The surface this binder covered lay on a GIY-YIG homing endonuclease from Pseudomonadota, or possibly on one domain of that enzyme. It combined a short helix, several strands and the loops around them, with aromatic side chains set among polar and acidic ones. The binder was an 88-residue helical miniprotein. All the structures and binding effects described here were estimated by computation, and only experiments could confirm them.

The target sequence: MFQPQYFNVHWYGPYSFEDAEALSDPNLVLYMICGTHGIYGKSVPLYIGKTFRTPSKRLGEHKWIEHEPDPVQVYAAAISKPFQAWNEIEHDEEYPAPENSIIEKVESLIIFAHQPVYNSRSKAGTQTVSDDIVIFNTGRRSTLLPELSSMYWYA

The starting binder: SEEEESRRAQAEFDPYLERLREALERGDREEAERIMREIARFIKGQPKEIRKILLDMLGPVIIEYLARGGLAAYLVEALFEVLEGRRR

Computed backbone of the complex, before any changes:
């Protein structure tokens, strides 16, 4: 019987590059850098990444930002506890960062589905995501698809 | 009793689910989102064990909608926003 794992990925932003570097919430484990793409236009995801701490440590690694024609916008996200049954949804305000393997699964699917120009990994197919998952992108998600499923890429 | 409180909550909850199903069948996203917020507020007002039961009743409605190709992210956002107290 089909029974995927569900995730809520809740996005905050937009932040300027400087404001994003000041983020200190350890539960923000994903970030997305948006900017101008020569074909796709303005405010599209140029890079999606992960961190175990804060986006600030990872943002400095992206030297290409200095060469972007427009200022970039940064979004950051927390990932919910995974659930398969809806009674597993927790009501606590505190939401511990998930294990790295969980973050990598979610990141990989989002990268694959959106193909950001500056990402080099996770763009070849669903082989990097072996489990059936469904992601709900909520909050300030910019142009990301509102929901994603690893199962759409099984042919 | 705890069992009677649970049965009363479930009976009171059933009409919310019927309204949600009808709004989803009509494709009325604004009404479905409004109903989902009402559902979430009702759930949040219940004791923890009753909340789990009501979520078990809600899940199949959302899963059936997803299986038919419905977009459910706005419903999930409304649910989590109310249950977790998130601001938009």
């Amino acid at each position: 019987m089909f029974q995927p794992q569900y995730f809520n990925v809740h996005w905050y932003g937009p932040y300027s590059f400087e404001d994003a570097e000041a983020l200190s919430d350890p539960n923000l484990v994903l970030y997305m850098i948006c900017g101008t793409h020569g074909i796709y236009g303005k405010s599209v995801p140029l890079y999606i990444g992960k961190t175990f701490r804060t986006p600030s440590k990872r943002l400095g690694e992206h030297k290409w930002i200095e060469h972007e024609p427009d200022p970039v916008q940064v979004y950051a996200a927390a990932i919910s506890k995974p659930f398969q049954a809806w009674n597993e949804i927790e009501h606590d305000e505190e939401y511990p960062a998930p294990e790295n393997s969980i973050i990598e699964k979610v990141e990989s699917l989002i990268i694959f589905a959106h193909q950001p120009v500056y990402n080099s990994r996770s763009k070849a197919g669903t082989q990097t995501v072996s489990d059936d998952i469904v992601i709900f992108n909520t909050g300030r998600r910019s142009t990301l698809l509102p929901e994603l499923s690893s199962m759409y890429w099984y042919a | 009793s705890e069992e009677e409180e649970s049965r009363r909550a479930q009976a009171e909850f059933d009409p919310y689910l019927e309204r949600l199903r009808e709004a989803l069948e009509r494709g009325d996203r604004e009404e479905a989102e409004r109903i989902m917020r009402e559902i979430a507020r009702f759930i949040k007002g219940q004791p923890k064990e009753i909340r789990k039961i009501l979520l078990d009743m809600l899940g199949p409605v959302i899963i059936e909608y997803l299986a038919r190709g419905g977009l459910a992210a706005y419903l999930v956002e409304a649910l989590f926003e109310v249950l977790e107290g998130r601001r938009r």

At the outset, the binder's third helix lay against the target's Trp86 and Asn87. The following loop reached target Glu147, and the fourth helix covered target Phe136, Thr138, Phe83 and Ile89. Every substitution was made in the binder, and each variant was compared with its parent, the best design up to that point.

The first variant changed Lys52 to Arg and was predicted to bind more weakly. In the third helix, the lysine had rested against target Asn87. Arginine kept the charge, but its broader tip may have fitted less well. The variant could not be placed reliably on the target, so that remained an inference.

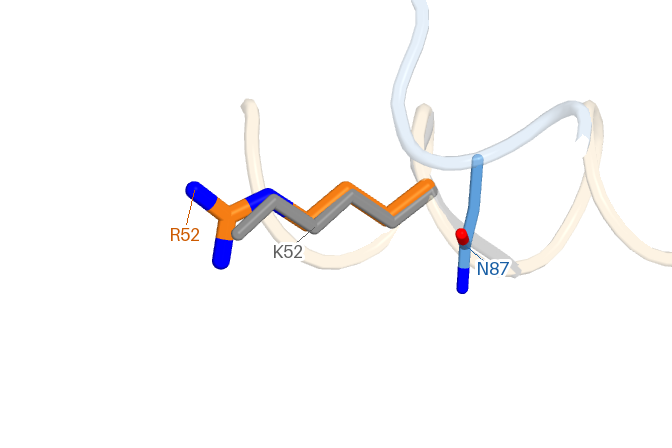
Lys52 to Arg near target Asn87, overlaid on the parent's pose, with the old side chain gray, the new one orange and target residues blue. Here and below, any dashes link polar atoms that lie close in one sampled model; the text counts only contacts that most of the models share.

Changing Ile63 to Phe together with Arg86 to Tyr gave a predicted loss. Ile63, in the third helix, had only grazed target Tyr6 and Trp86, while Arg86, in the binder's tail, had hydrogen-bonded to target Asn8 and His10. Losing those bonds was a plausible cost, but no dependable pose emerged and the two effects could not be separated.

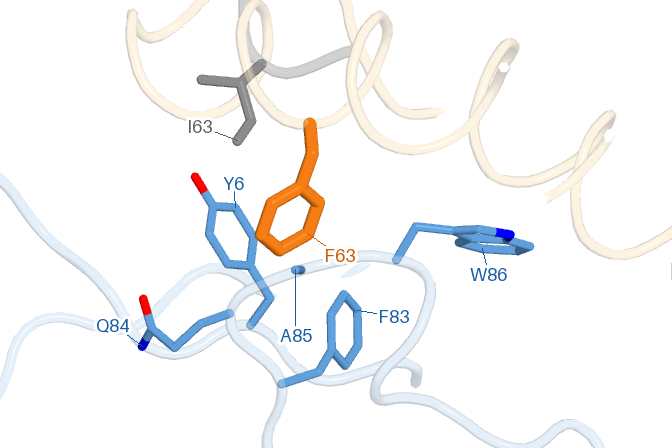
Ile63 to Phe, with target Tyr6, Phe83 and Trp86.

Leu55 to Ala made a poorer predicted binder. This third-helix leucine had leaned on target Asn87, and a methyl group probably could not fill the same space. How the variant would sit was uncertain.

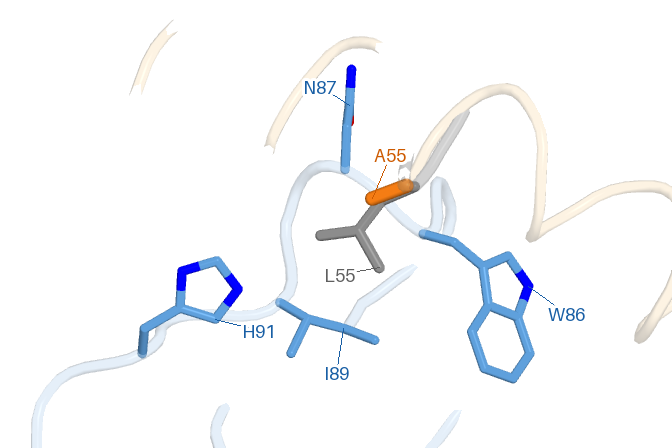
Leu55 to Ala, overlaid on the parent's pose, near target Trp86, Asn87 and Ile89.

With Leu71 to Ser, the design was predicted to bind far more tightly. In the loop between the third and fourth helices, leucine had set a greasy side chain against target Glu147. Serine hydrogen-bonded to that residue, and a small hydroxyl was presumably a better neighbor for an acid. Elsewhere, binder Asp56 gained a hydrogen bond to the backbone of target Asn87, and binder Ala73 settled against target Phe136. This variant became the parent.

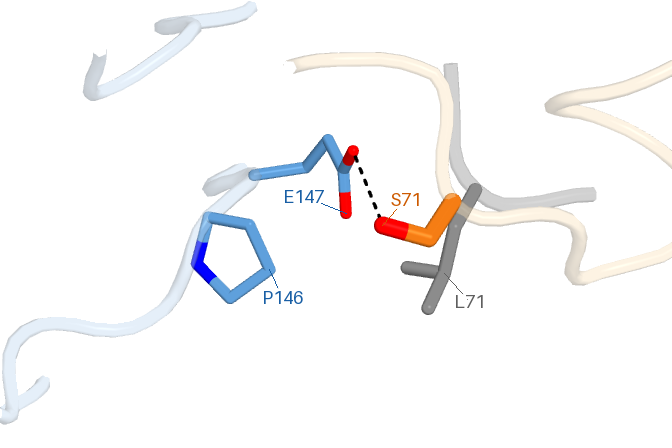
Leu71 to Ser, beside target Pro146 and Glu147.

A large predicted loss followed from Asp56 to Trp combined with Ile63 to Trp. The third-helix aspartate had hydrogen-bonded to target Asn87, including its backbone, and the isoleucine had lain against target Tyr6 and Trp86. Tryptophan could not accept hydrogen bonds as a carboxylate did, and either bulky ring might have crowded the interface. No trustworthy pose was available to decide.

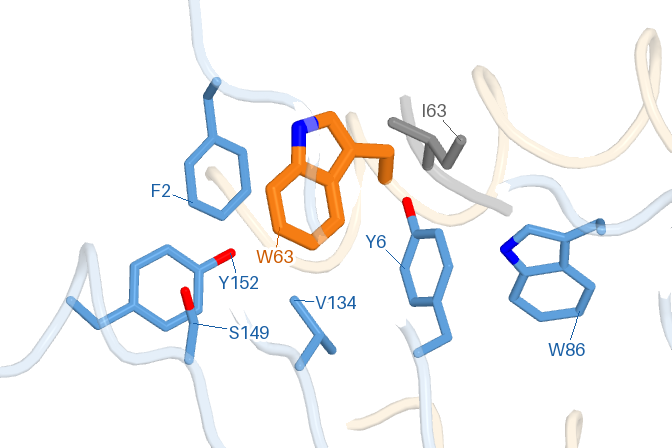
Ile63 to Trp, with target Phe2, Tyr6 and Trp86.

Lys48 to Glu left predicted binding about the same. Neither side chain held a steady contact from this third-helix position, which probably explained why a charge reversal was tolerated. Binder Lys44 gained a salt bridge to target Asp92 and contact with target His91, and binder Leu66 reached target Glu147, without net benefit. The parent was retained.

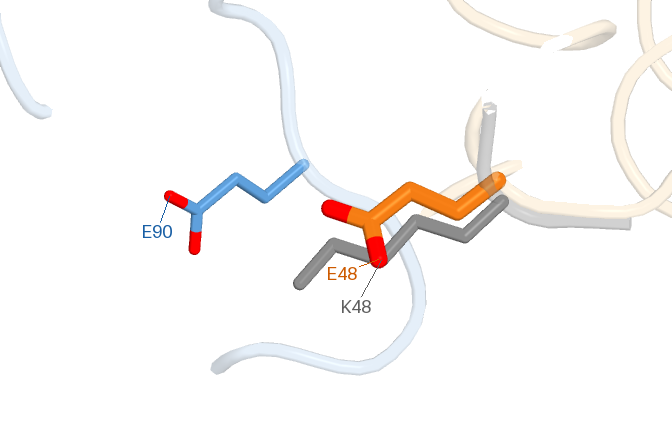
Lys48 to Glu, with target Glu90.

The variant carrying Arg51 to Asn and Leu83 to Val was a much poorer predicted binder. From the third helix, Arg51 had formed a salt bridge with target Asp92, which a short, neutral asparagine could not make. Leu83 had only brushed target Ile89, though valine might also have been less comfortable in the fourth helix. The binding arrangement was unresolved, as was each substitution's share.

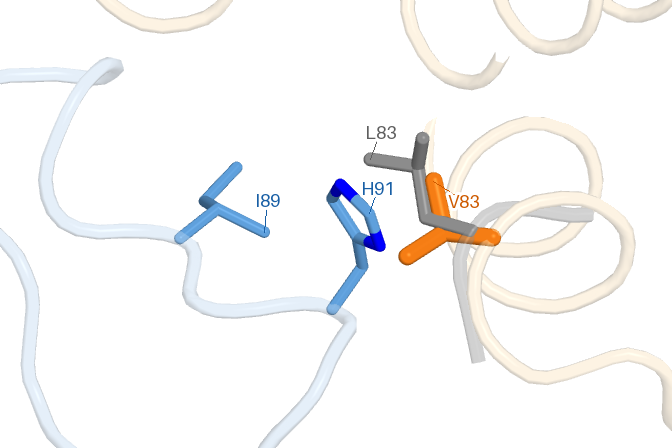
Leu83 to Val, overlaid on the parent's pose, near target Ile89 and His91.

Arg51 to Asn, this time with Leu55 to Phe, was predicted to bind much more weakly and again had no reliable placement. The salt bridge to target Asp92 was given up, and a rigid ring replaced the leucine beside target Asn87. Two losses sharing Asn51 cast suspicion on it, although it was never tested alone.

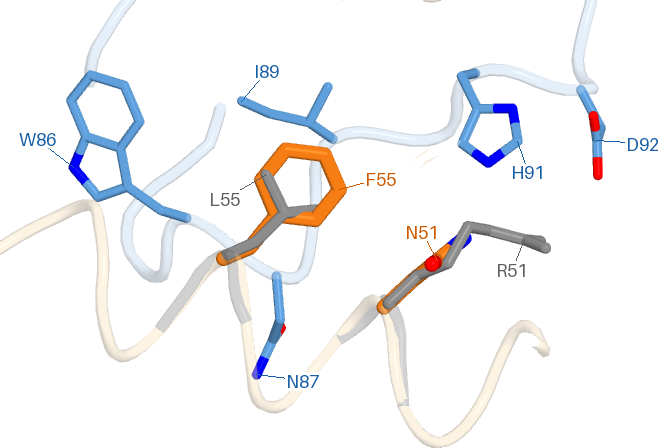
Leu55 to Phe and Arg51 to Asn, overlaid on the parent's pose, near target Trp86, Asn87 and Asp92.

Pairing Lys52 to Val with Ala73 to Met produced a large predicted loss. Lys52 had touched target Asn87. Ala73, at the start of the fourth helix, had nestled against target Phe136, Pro146 and Glu147, with a backbone hydrogen bond to the glutamate. So close an approach may have left no room for methionine, but the pose was uncertain and the valine could also have contributed.

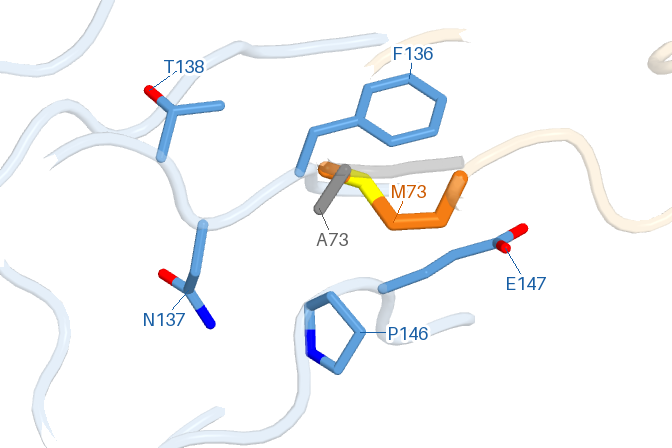
Ala73 to Met, among target Phe136, Pro146 and Glu147.

Asp56 to Glu with Arg86 to Asp also made a far poorer predicted binder. One substitution lengthened the acid bonded to target Asn87, and the other reversed the charge of the tail residue lying against target His10. Either could have disturbed the fit, and no credible complex showed which.

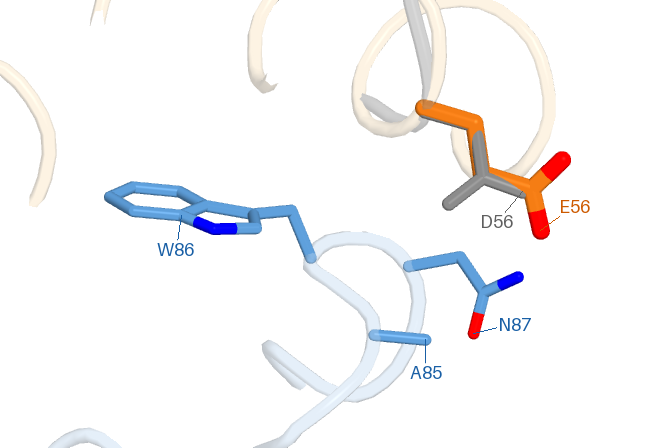
Asp56 to Glu, overlaid on the parent's pose, near target Ala85, Trp86 and Asn87.

Glu84 to Tyr together with Arg88 to Gly brought a predicted gain. Near the end of the fourth helix, the glutamate had scarcely reached target His91. Tyrosine hydrogen-bonded to the backbone of target Ile89 and His91 and lay against both, as well as Glu94. A ring with a polar tip seemed well suited to this acidic loop. Position 88, the binder's C-terminus, had no lasting contact in either form, so tyrosine was the likelier cause, though neither change was isolated.

Among other adjustments, binder Arg86 regained a hydrogen bond to target His10, and binder Phe80 reached target Ser80. Both substitutions were carried forward in the new parent.

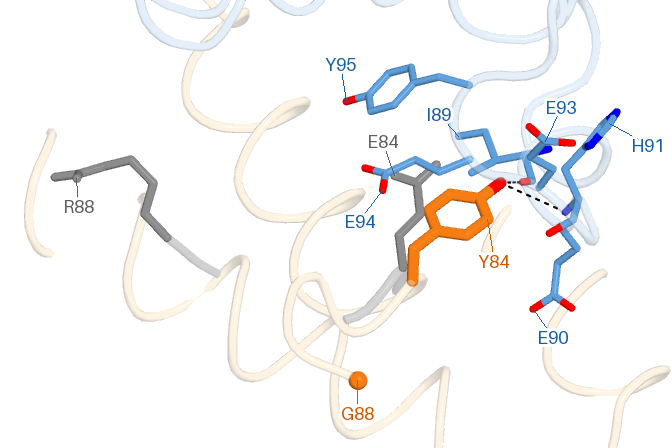
Glu84 to Tyr and Arg88 to Gly, with target Ile89, His91 and Glu94.

When Ile43 to Lys was combined with Asp56 to Tyr, the design was predicted to bind far more weakly, and its position on the target became doubtful. Ile43, in the second helix, had no steady target contact, but a charge there might have unsettled the binder's own fold. Tyrosine, meanwhile, removed the carboxylate that had engaged target Asn87.

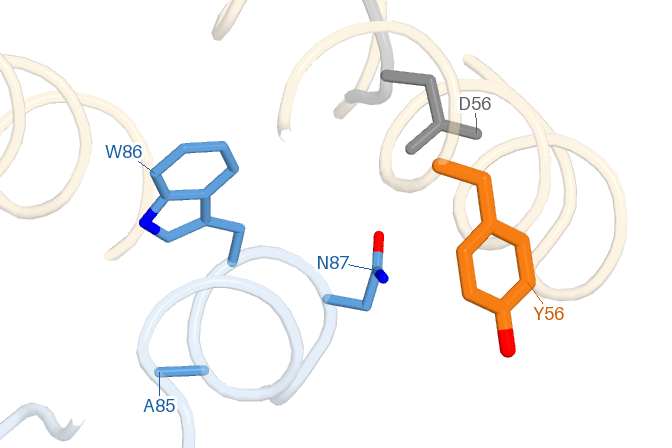
Asp56 to Tyr, beside target Ala85, Trp86 and Asn87.

Ile63 to Phe on its own made essentially no difference to predicted binding. The side chain traded contact with target Tyr6 for target Pro4, and binder Leu55 came against target Trp86. One hydrophobic contact had apparently substituted for another, and the parent stayed. In hindsight, this pointed to Tyr86 as the likelier problem in the earlier pairing, although the parent had since changed.

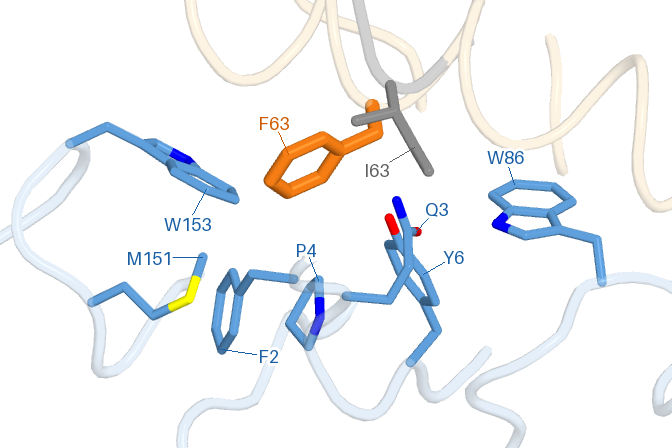
Ile63 to Phe, with target Pro4, Tyr6 and Trp86.

Taken alone, Asp56 to Glu gave a predicted loss. Glutamate still touched and hydrogen-bonded to target Asn87, but the bond to that residue's backbone disappeared, as did the one from binder Arg86 to target His10. With the charge unchanged, the extra methylene seemed to have misplaced the carboxylate. That fitted the losses in every other variant that replaced Asp56.

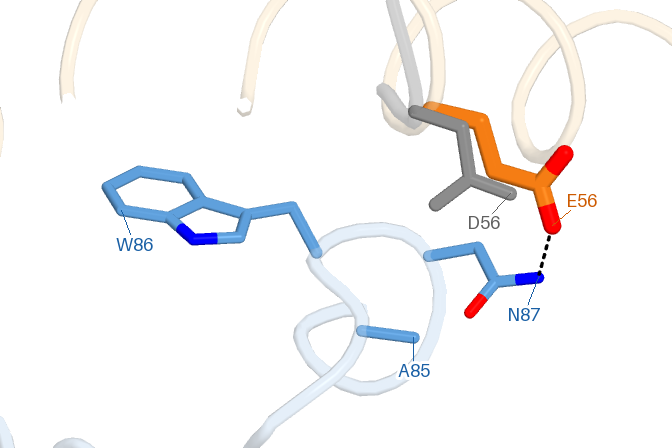
Asp56 to Glu, with target Ala85, Trp86 and Asn87.

Pro60 to Leu along with Ile63 to Phe yielded a better predicted binder. The third-helix proline had made no steady contact, and leucine only skimmed target Gln3. Phe63, however, left target Tyr6 and spread across target Met1, Gln3 and Pro4. Binder Leu55 gained target Trp86, while binder Leu66 lost target Glu147 and binder Arg86 lost its bond to target His10.

Since Phe63 alone had been neutral, Leu60 appeared to make the difference, at least in its company. Removing proline may have regularized the helix and presented the ring more favorably. This pair joined the parent.

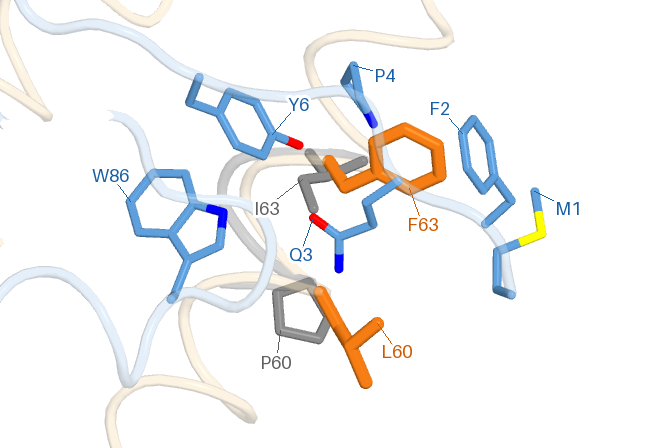
Pro60 to Leu and Ile63 to Phe, with target Met1, Gln3 and Pro4.

Glu77 to Arg caused a large predicted loss. From the fourth helix, the glutamate had lain against target His10 and Thr138 and hydrogen-bonded to the backbone of target Gly139. Arginine was longer, oppositely charged and a donor rather than an acceptor, so it probably could not fill that role. No convincing pose was found.

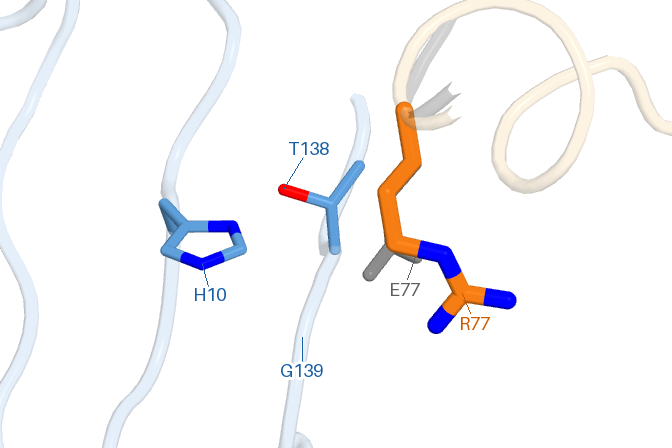
Glu77 to Arg, overlaid on the parent's pose, near target His10, Thr138 and Gly139.

The combination of Phe80 to Glu and Tyr84 to Leu was predicted to bind much more weakly. Phe80, in the fourth helix, had been surrounded by target Asn8, Ser80, Phe83, Ile89, Glu94 and Tyr95, and Tyr84 had held the adjoining loop. Without these rings, the binder shifted. Glu80 hydrogen-bonded to target His10 and the Gly139 backbone, Leu84 moved onto target Trp86, and binder Asp56 lost its bonds to the target backbone. The new contacts apparently could not repay what was lost.

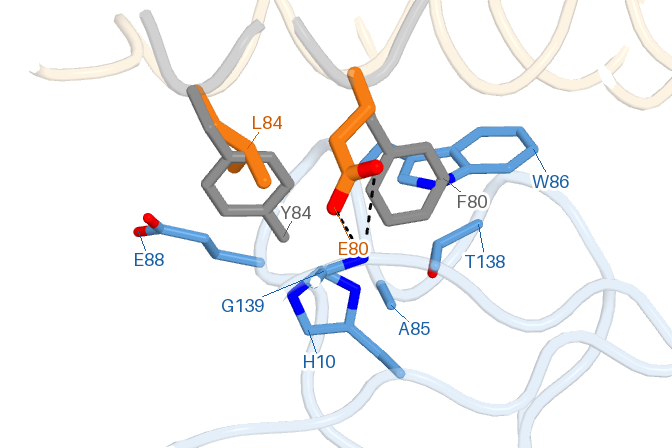
Phe80 to Glu and Tyr84 to Leu, with the old binder overlaid on the new pose, near target His10, Trp86 and Gly139.

The best design therefore carried Pro60 to Leu, Ile63 to Phe, Leu71 to Ser, Glu84 to Tyr and Arg88 to Gly. It had a confidently modelled interface and was predicted to bind far more tightly than the starting design.

Its sequence: SEEEESRRAQAEFDPYLERLREALERGDREEAERIMREIARFIKGQPKEIRKILLDMLGLVIFEYLARGGSAAYLVEALFEVLYGRRG

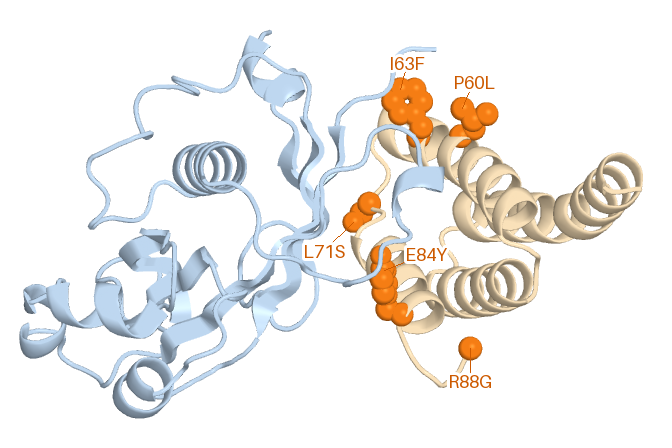
The final complex, with the target pale blue, the binder pale orange and the side chains that differ from the start as orange spheres.

For this target, the predictions favored a hydrophobic center held by well-placed polar groups. Binder Leu55, Ile62, Val76 and Leu79 covered target Trp86, binder Leu66 and Ala73 met target Phe136, and binder Phe80 lay by target Phe83, Ile89 and Tyr95. Around them, the preferred partners were a short acid at position 56 for target Asn87, a small hydroxyl at 71 for target Glu147, and glutamate at 77 for the target's Gly139 backbone. Lysine was preferred at 52.

With less certainty, because they were changed in pairs, the predictions also favored tyrosine at 84 against the target's His91 loop, Leu60 with Phe63 at the target's N-terminus, a small residue at 73, and arginines at 51 and 86, the former ending up salt-bridged to target Glu90. The changes to avoid were lengthening Asp56, shrinking Leu55, reversing the charge at 77, and removing the rings at 80 and 84 together. Even conservative substitutions brought predicted losses where the fit was already close.